Changing a nanobody against a PepSY domain protein

The target is a PepSY domain-containing protein from Methylocystaceae.

Target sequence: MARRADPSGGVDCLNGREARRAIAEKRAVTLAQALRTARDAWPGEVIDYRLCTYDGRVAYELTLLADDGRVGRVRVSASDGALLGVR

Starting nanobody, numbered sequentially along the chain: QVQLVESGGGVVQPGRSLRLSCAASGSNFVIDIAGWYRQAPGKQRELVASIIVFENYPNYADSVKGRFTISRDNSKNTMYLQMNSLKPEDTAVYYCYALTSDRDSTTSSSAKLYWGQGTQVTVSS

Co-folded model of the target and the binder:
């Protein structure tokens, strides 16, 4: 199941194939839904996404690029699409 | 390693159409998200259109909705931007981009972002 983690802050993240499979099997909300949540909180366009585990819970880590070049990182719940944090 | 090669730019009159292509080549990759940015002289680069490939979910800038359509051909790893009803304000260098992941995943979940070289679109009377 989990591959060797490359820490995005010391968390265990799915690789691309695992992430796409989780979404396709509806074990996570769609990336489109996660991005709607993220863009509402931090306007920008996605330049990276990961599905990662935090304390047994799965979340999206989204990296968004604003028009002015600022980069935002947004965490969104994979289970219901709720905003979990912006940094 | 992935390379993106754009084509289809040119000079056209207002109201006409152009179709841009972005061909991806390389090994061991899957395109997760692809799209087009544009940059006009003196302006910031702006998103034009993108698509989440595995969800077939496009997104468009308000300024191009209803006129531009993003699509793809899986057999050739090629993305297209059909640009209809072109206006002088569409004049810009158009850059394709792709966020990729490994097809045969064995390591890191990090996607890789690639950019094309840009193709000029000029809409003038």
């Amino acid at each position: 199941m989990a591959r060797r983690a490359d820490p995005s802050g010391g968390v265990d993240c799915l690789n691309g194939r695992e992430a796409r499979r989780a979404i396709a099997e509806k074990r996570a909300v769609t990336l489109a839904q996660a991005l709607r949540t993220a863009r509402d909180a931090w306007p920008g366009e996605v330049i990276d996404y990961r599905l990662c585990t935090y304390d047994g819970r799965v979340a999206y880590e989204l990296t968004l690029l604003a028009d002015d070049g600022r980069v935002g990182r947004v965490r969104v719940s994979a289970s219901d699409g709720a905003l979990l944090g912006v940094r | 390693q992935v390379q993106l090669v754009e084509s289809g730019g040119g000079v056209v009159q207002p109201g006409r159409s152009l179709r841009l292509s972005c061909a991806a080549s390389g090994s061991n990759f899957v395109i997760d998200i692809a799209g087009w940015y544009r940059q006009a002289p003196g302006k910031q680069r702006e998103l034009v259109a993108s698509i989440i490939v595995f969800e077939n979910y496009p997104n468009y800038a308000d300024s191009v909705k209803g006129r531009f359509t993003i699509s793809r051909d899986n057999s050739k790893n090629t993305m297209y931007l059909q640009m209809n009803s072109l206006k002088p304000e569409d004049t810009a260098v158009y850059y394709c981009y792709a966020l990729t992941s490994d097809r045969d995943s064995t390591t890191s979940s990090s996607a890789k972002l690639y950019w094309g070289q840009g193709t000029q679109v000029t809409v003038s009377s």

All structures and binding effects here are computed, not measured.

Round 1. The binder's Val30, in CDR1, rests against the target's Arg20. What follows from changing valine 30 to proline?

Prediction: The calculation is indifferent, and the starting design remains the current lead. Proline, also small and nonpolar, makes the same contact.

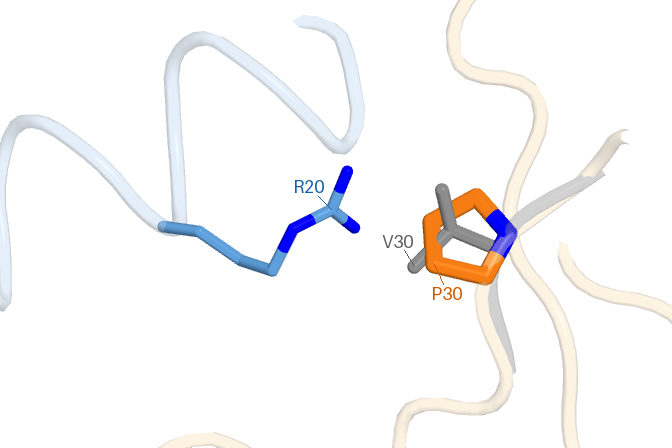
Valine 30 to proline beside target Arg20, with the old side chain gray, the new one orange and target residues blue. Throughout, dashed lines are the polar contacts of just the one model drawn; the text follows the consensus of the predictions, so the two can differ.

Round 2. In CDR3, Leu99 lies against the target's strand residues Ile47 and Asp48. What does leucine 99 to isoleucine do?

Prediction: Predicted affinity increases, and this becomes the current lead. Ile99 meets target Val46 and Ile47, so branching nearer the backbone may fit this nonpolar stretch better.

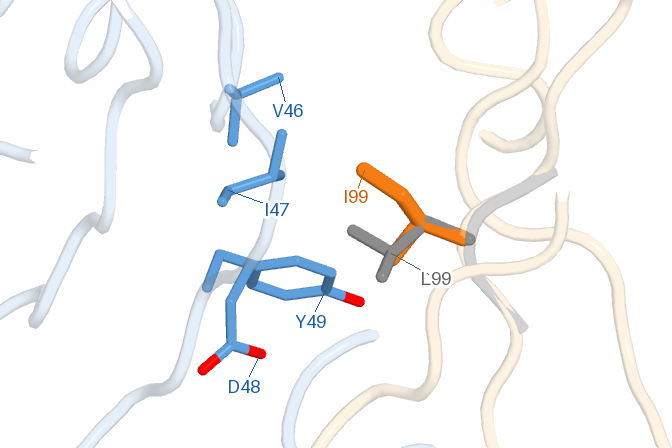
Leucine 99 to isoleucine, with target Val46, Ile47, Asp48 and Tyr49.

Round 3. Glu55 in CDR2 touches target Thr30 and Leu31 and hydrogen-bonds to the backbone of Leu31 and Ala32. Binder Asn59 grazes target Arg39 and Glu45, and binder Thr106 grazes target Asn15. How do glutamate 55 to aspartate, asparagine 59 to glutamine and threonine 106 to isoleucine fare together?

Prediction: They are strongly disfavored by the calculation and dropped. No reliable bound arrangement emerges. Aspartate may be too short for those backbone bonds, but the changes cannot be judged separately.

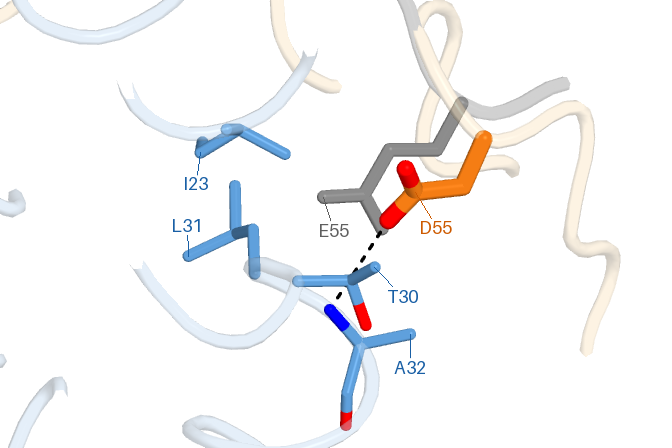
Glutamate 55 to aspartate, with target Thr30, Leu31 and Ala32.

Round 4. Tyr57 in CDR2 touches target Ala32 and hydrogen-bonds to Arg36. In CDR3, Arg103 and Ser108 only brush target Arg17 and Asn15, respectively. What about tyrosine 57 to histidine, arginine 103 to aspartate and serine 108 to glutamate?

Prediction: The combination scores above the current lead and replaces it. His57 keeps only the Ala32 contact, and Glu108 has no steady partner. Asp103 lies against target Arg17, with a backbone hydrogen bond, and forms a salt bridge with Arg20. A negative charge plausibly suits these arginines, though no change is tested alone.

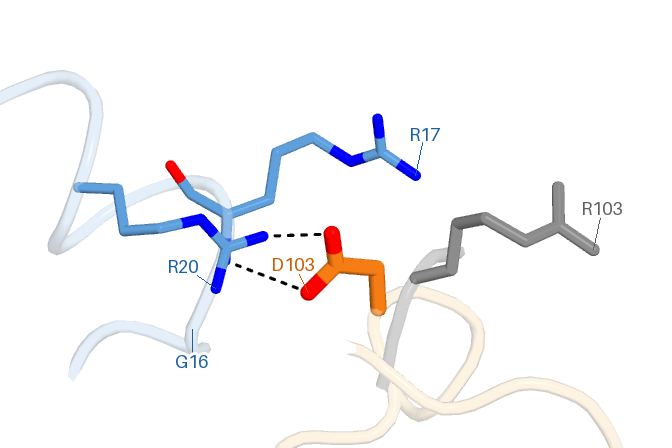
Arginine 103 to aspartate, with target Gly16, Arg17 and Arg20.

Round 5. Ser109 in CDR3 now sits against target Asn15. Does serine 109 to histidine matter?

Prediction: Predicted affinity holds level, so serine stays. Histidine touches target Asn15 and Arg50 and hydrogen-bonds to the backbone of Gly16 and Tyr49, yet these added contacts bring no evident gain.

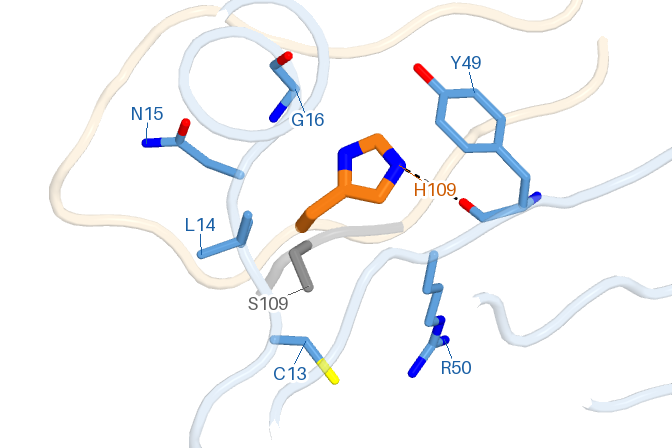
Serine 109 to histidine, with target Asn15, Gly16, Tyr49 and Arg50.

Round 6. Binder Glu55 grips the target backbone at Leu31 and Ala32, Asn59 skims target Arg39 and Glu45, and Ser109 meets target Asn15. What comes of glutamate 55 to aspartate, asparagine 59 to histidine and serine 109 to alanine?

Prediction: This version is less likely to bind, by the model, and is set aside. His59 leans on target Arg39 and Ala109 keeps Asn15, but Asp55 loses the backbone bonds. That loss is a likely cause, though it is not isolated.

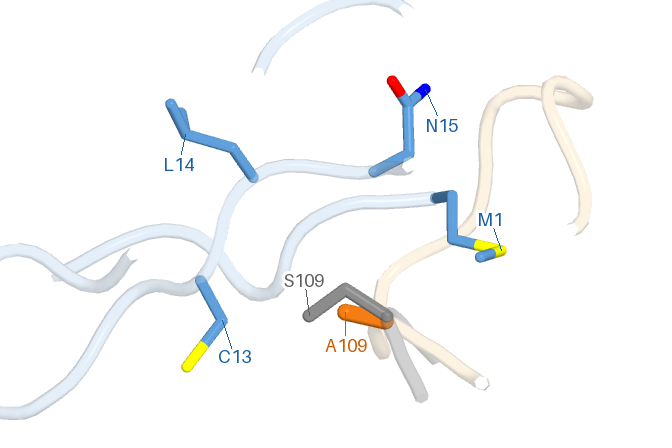
Serine 109 to alanine, with target Cys13, Leu14 and Asn15.

Round 7. Binder Val30 now hardly reaches target Arg20. What is the effect of valine 30 to isoleucine?

Prediction: The two score alike, and valine is kept. The larger isoleucine does rest on Arg20, suggesting that this contact counts for little.

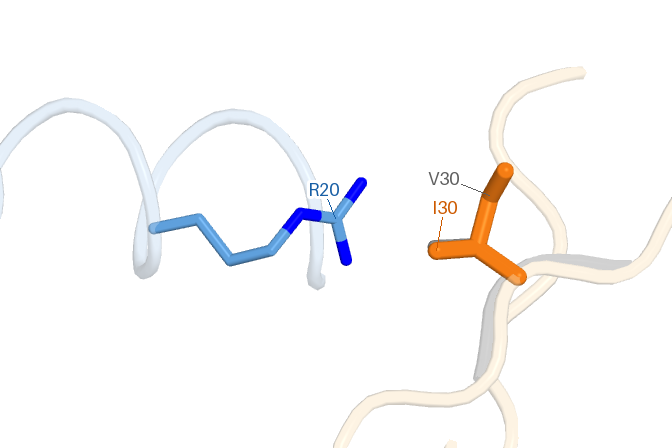
Valine 30 to isoleucine, with target Arg20.

Round 8. Ile52 in CDR2 covers Leu31 and Ala32 on a target helix. How does the model treat isoleucine 52 to alanine?

Prediction: Predicted affinity decreases sharply, so isoleucine stays. Alanine reaches only Ala32. Binder Phe54 also loses target Leu31 and Tyr49, and Glu55 loses its bond to Ala32. Isoleucine's bulk probably helps seat the whole loop.

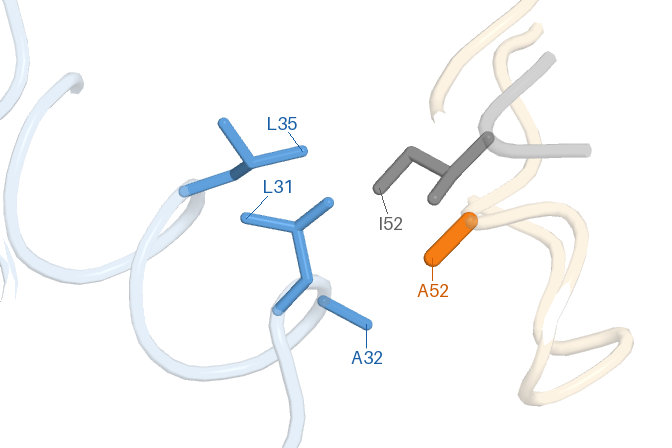
Isoleucine 52 to alanine, with target Leu31, Ala32 and Leu35.

Round 9. Asp104 in CDR3 makes only glancing contact with target Arg17. What happens with aspartate 104 to tyrosine?

Prediction: The calculation favors neither, and the current lead stands. Tyrosine finds no lasting partner, so the position appears peripheral.

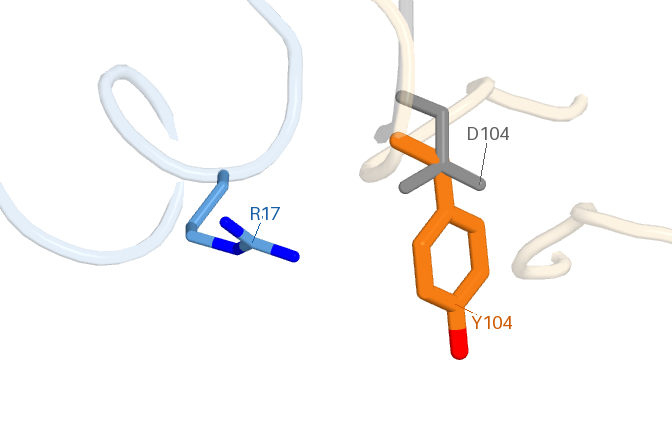
Aspartate 104 to tyrosine, with target Arg17.

Round 10. Ser110 in CDR3 brushes target Arg50. How does serine 110 to tyrosine compare?

Prediction: It scores about level and is not adopted. The ring lies against Arg50, often a useful pairing, and the contacts do not explain why it adds nothing here.

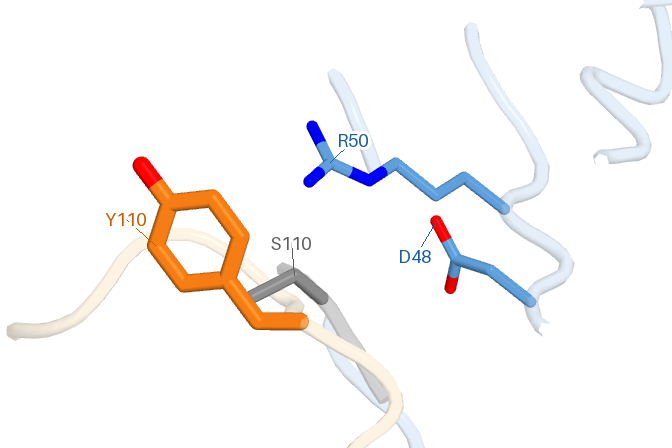
Serine 110 to tyrosine, with target Asp48 and Arg50.

Round 11. Asp32 in CDR1 forms a salt bridge with target Arg20 and hydrogen-bonds to Tyr49. Phe54 in CDR2 nestles among target Arg20, Ile23, Leu31 and Tyr49, while binder Ser109 touches target Asn15. What do aspartate 32 to glutamine, phenylalanine 54 to leucine and serine 109 to threonine do together?

Prediction: They are predicted to destabilize the complex severely and are discarded. The model cannot place the binder with confidence. Losing the charge, the aromatic ring or both could be responsible.

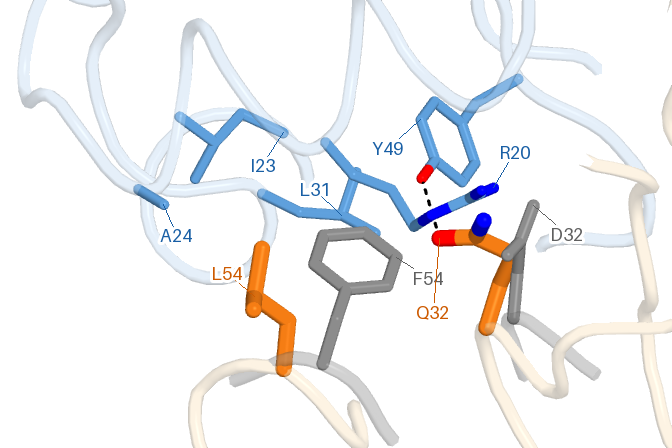
Phenylalanine 54 to leucine and aspartate 32 to glutamine, with target Arg20, Ile23, Leu31 and Tyr49.

Round 12. Binder Glu55 hydrogen-bonds to the backbone of target Leu31 and Ala32. What about glutamate 55 to leucine alone?

Prediction: It scores far below the current lead, which stays. No dependable complex is found. Leucine's side chain cannot accept hydrogen bonds, so this result and the aspartate rounds suggest a need for both polarity and reach.

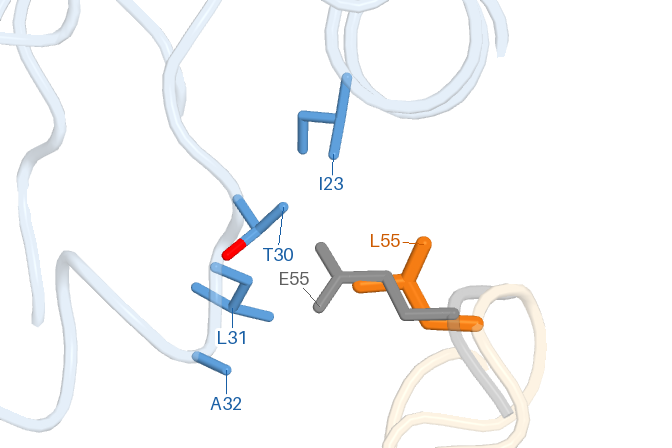
Glutamate 55 to leucine, with target Thr30, Leu31 and Ala32.

Round 13. Binder Ser110 has only its faint contact with target Arg50. Does serine 110 to glycine make a difference?

Prediction: Predicted affinity is essentially unchanged, and serine remains. Glycine just skims target Asp48 and Arg50. With tyrosine also tolerated, size seems unimportant here.

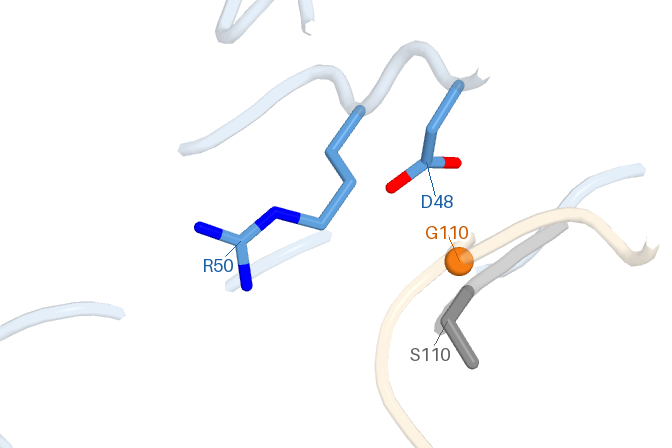
Serine 110 to glycine, with target Asp48 and Arg50.

Round 14. Binder Phe54 sits among target Arg20, Ile23, Leu31 and Tyr49. What follows from phenylalanine 54 to arginine?

Prediction: The variant is far less likely to bind, by the model, and is dropped. Arg54 keeps only Arg20, bringing like charges together, and binder Asp32 loses its salt bridge. Repulsion and lost nonpolar contact probably both contribute.

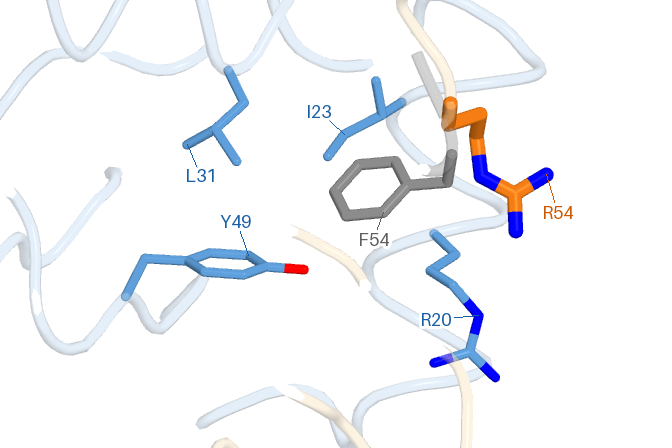
Phenylalanine 54 to arginine, with target Arg20, Ile23, Leu31 and Tyr49.

Round 15. Ala111 in CDR3 only just reaches target Asp48. What does alanine 111 to lysine do?

Prediction: It is predicted to stabilize the complex and joins the current lead. Lys111 lies along target Asp48 and Tyr49, with hydrogen bonds involving backbone atoms to both. Its length likely improves the fit to this strand. Its charge may suit Asp48, though no salt bridge appears.

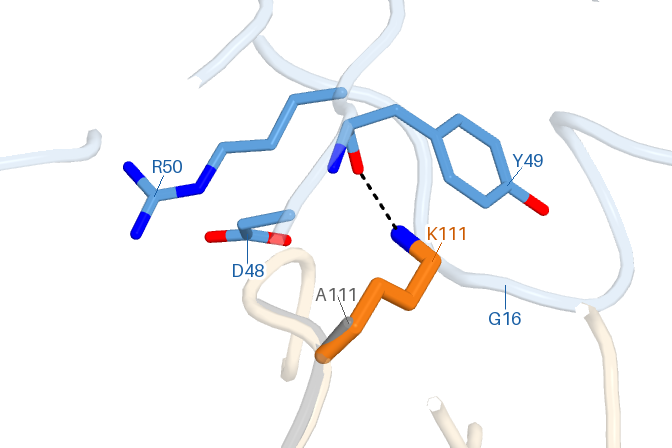
Alanine 111 to lysine, with target Asp48, Tyr49 and Arg50.

Round 16. Binder Asp32 engages target Arg20 and Tyr49. In CDR3, Thr106 has a backbone hydrogen bond to target Asn15, which Thr107 grazes. How do aspartate 32 to glutamate, threonine 106 to arginine and threonine 107 to isoleucine fare?

Prediction: The calculation shows no preference, so none is carried forward. Glu32 preserves the salt bridge and hydrogen bond, and the Asn15 contacts persist, which may explain the tie.

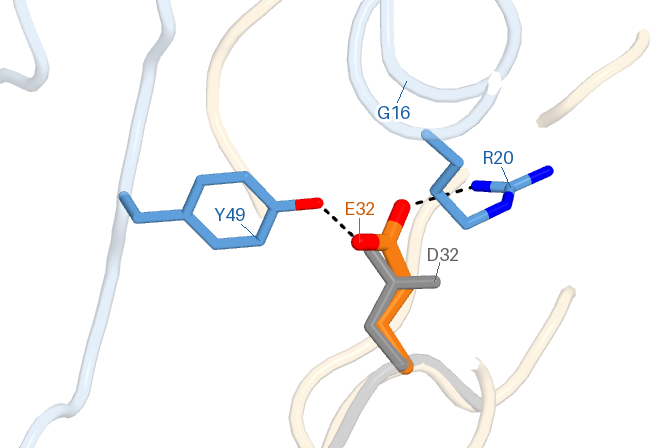
Aspartate 32 to glutamate, with target Gly16, Arg20 and Tyr49.

Round 17. Binder Asp32 pairs with target Arg20 and hydrogen-bonds to Tyr49. What is the effect of aspartate 32 to tyrosine?

Prediction: Predicted affinity decreases steeply, and aspartate stays. Tyr32 touches Tyr49 but makes neither bond. Binder Ser101 also loses its hydrogen bond to Arg20, and Ile99 loses target Val46. An acid here appears to organize the surrounding contacts.

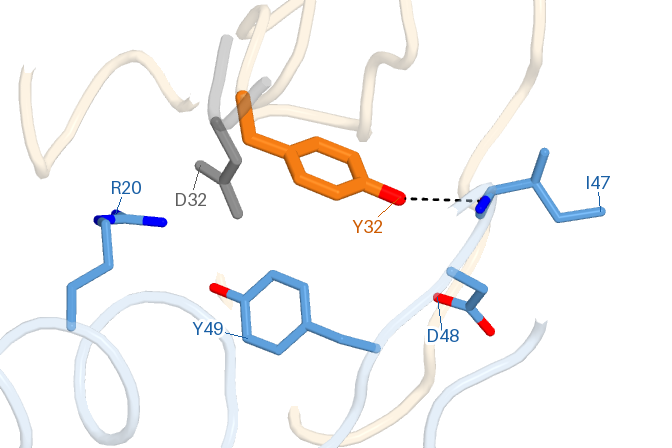
Aspartate 32 to tyrosine, with target Arg20, Ile47, Asp48 and Tyr49.

Round 18. Asn59 in CDR2 lightly touches target Arg39 and Glu45. What about asparagine 59 to aspartate?

Prediction: It scores on a par with the current lead and is not kept. Asp59 forms a salt bridge with Arg39, perhaps offset by the cost of shedding water or by nearby Glu45.

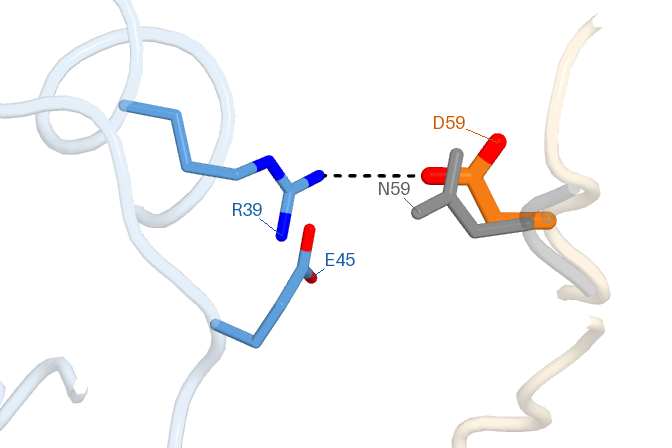
Asparagine 59 to aspartate, with target Arg39 and Glu45.

The best design overall comes from round 15 and carries Ile99, His57, Asp103, Glu108 and Lys111. Its predicted affinity is far above that of the start, and its interface is modelled with confidence.

Final sequence: QVQLVESGGGVVQPGRSLRLSCAASGSNFVIDIAGWYRQAPGKQRELVASIIVFENHPNYADSVKGRFTISRDNSKNTMYLQMNSLKPEDTAVYYCYAITSDDDSTTESSKKLYWGQGTQVTVSS

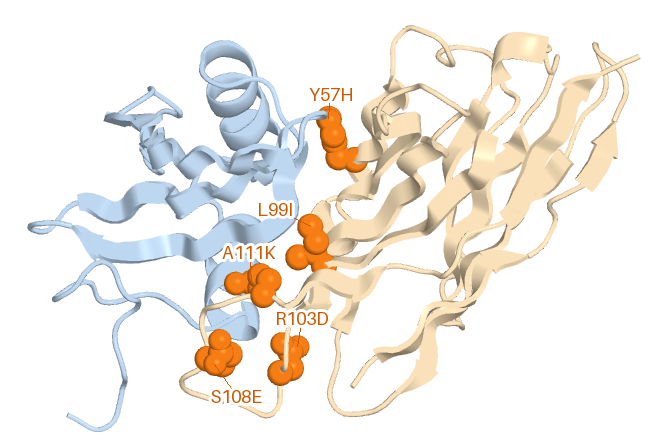
The final complex, with the target pale blue, the binder pale orange and side chains that differ from the start as orange spheres.

For this target, the predictions favor acidic side chains around its Arg20: aspartate or apparently glutamate at binder position 32, and probably aspartate at 103. On the target's Leu31 helix, they favor a bulky nonpolar residue at binder position 52, phenylalanine at 54 and a glutamate at 55 that reaches the backbone. Along the target strand from Val46 to Tyr49, they favor isoleucine at binder position 99 and lysine at 111.

Binder positions 30, 104, 109 and 110 tolerate the single changes tried, as does 59, and extra contacts there bring no predicted gain. The predictions argue against shrinking position 52, replacing the acid at 32 with a neutral residue, shortening Glu55 or making it nonpolar, and putting a positive charge at 54 beside the target's Arg20.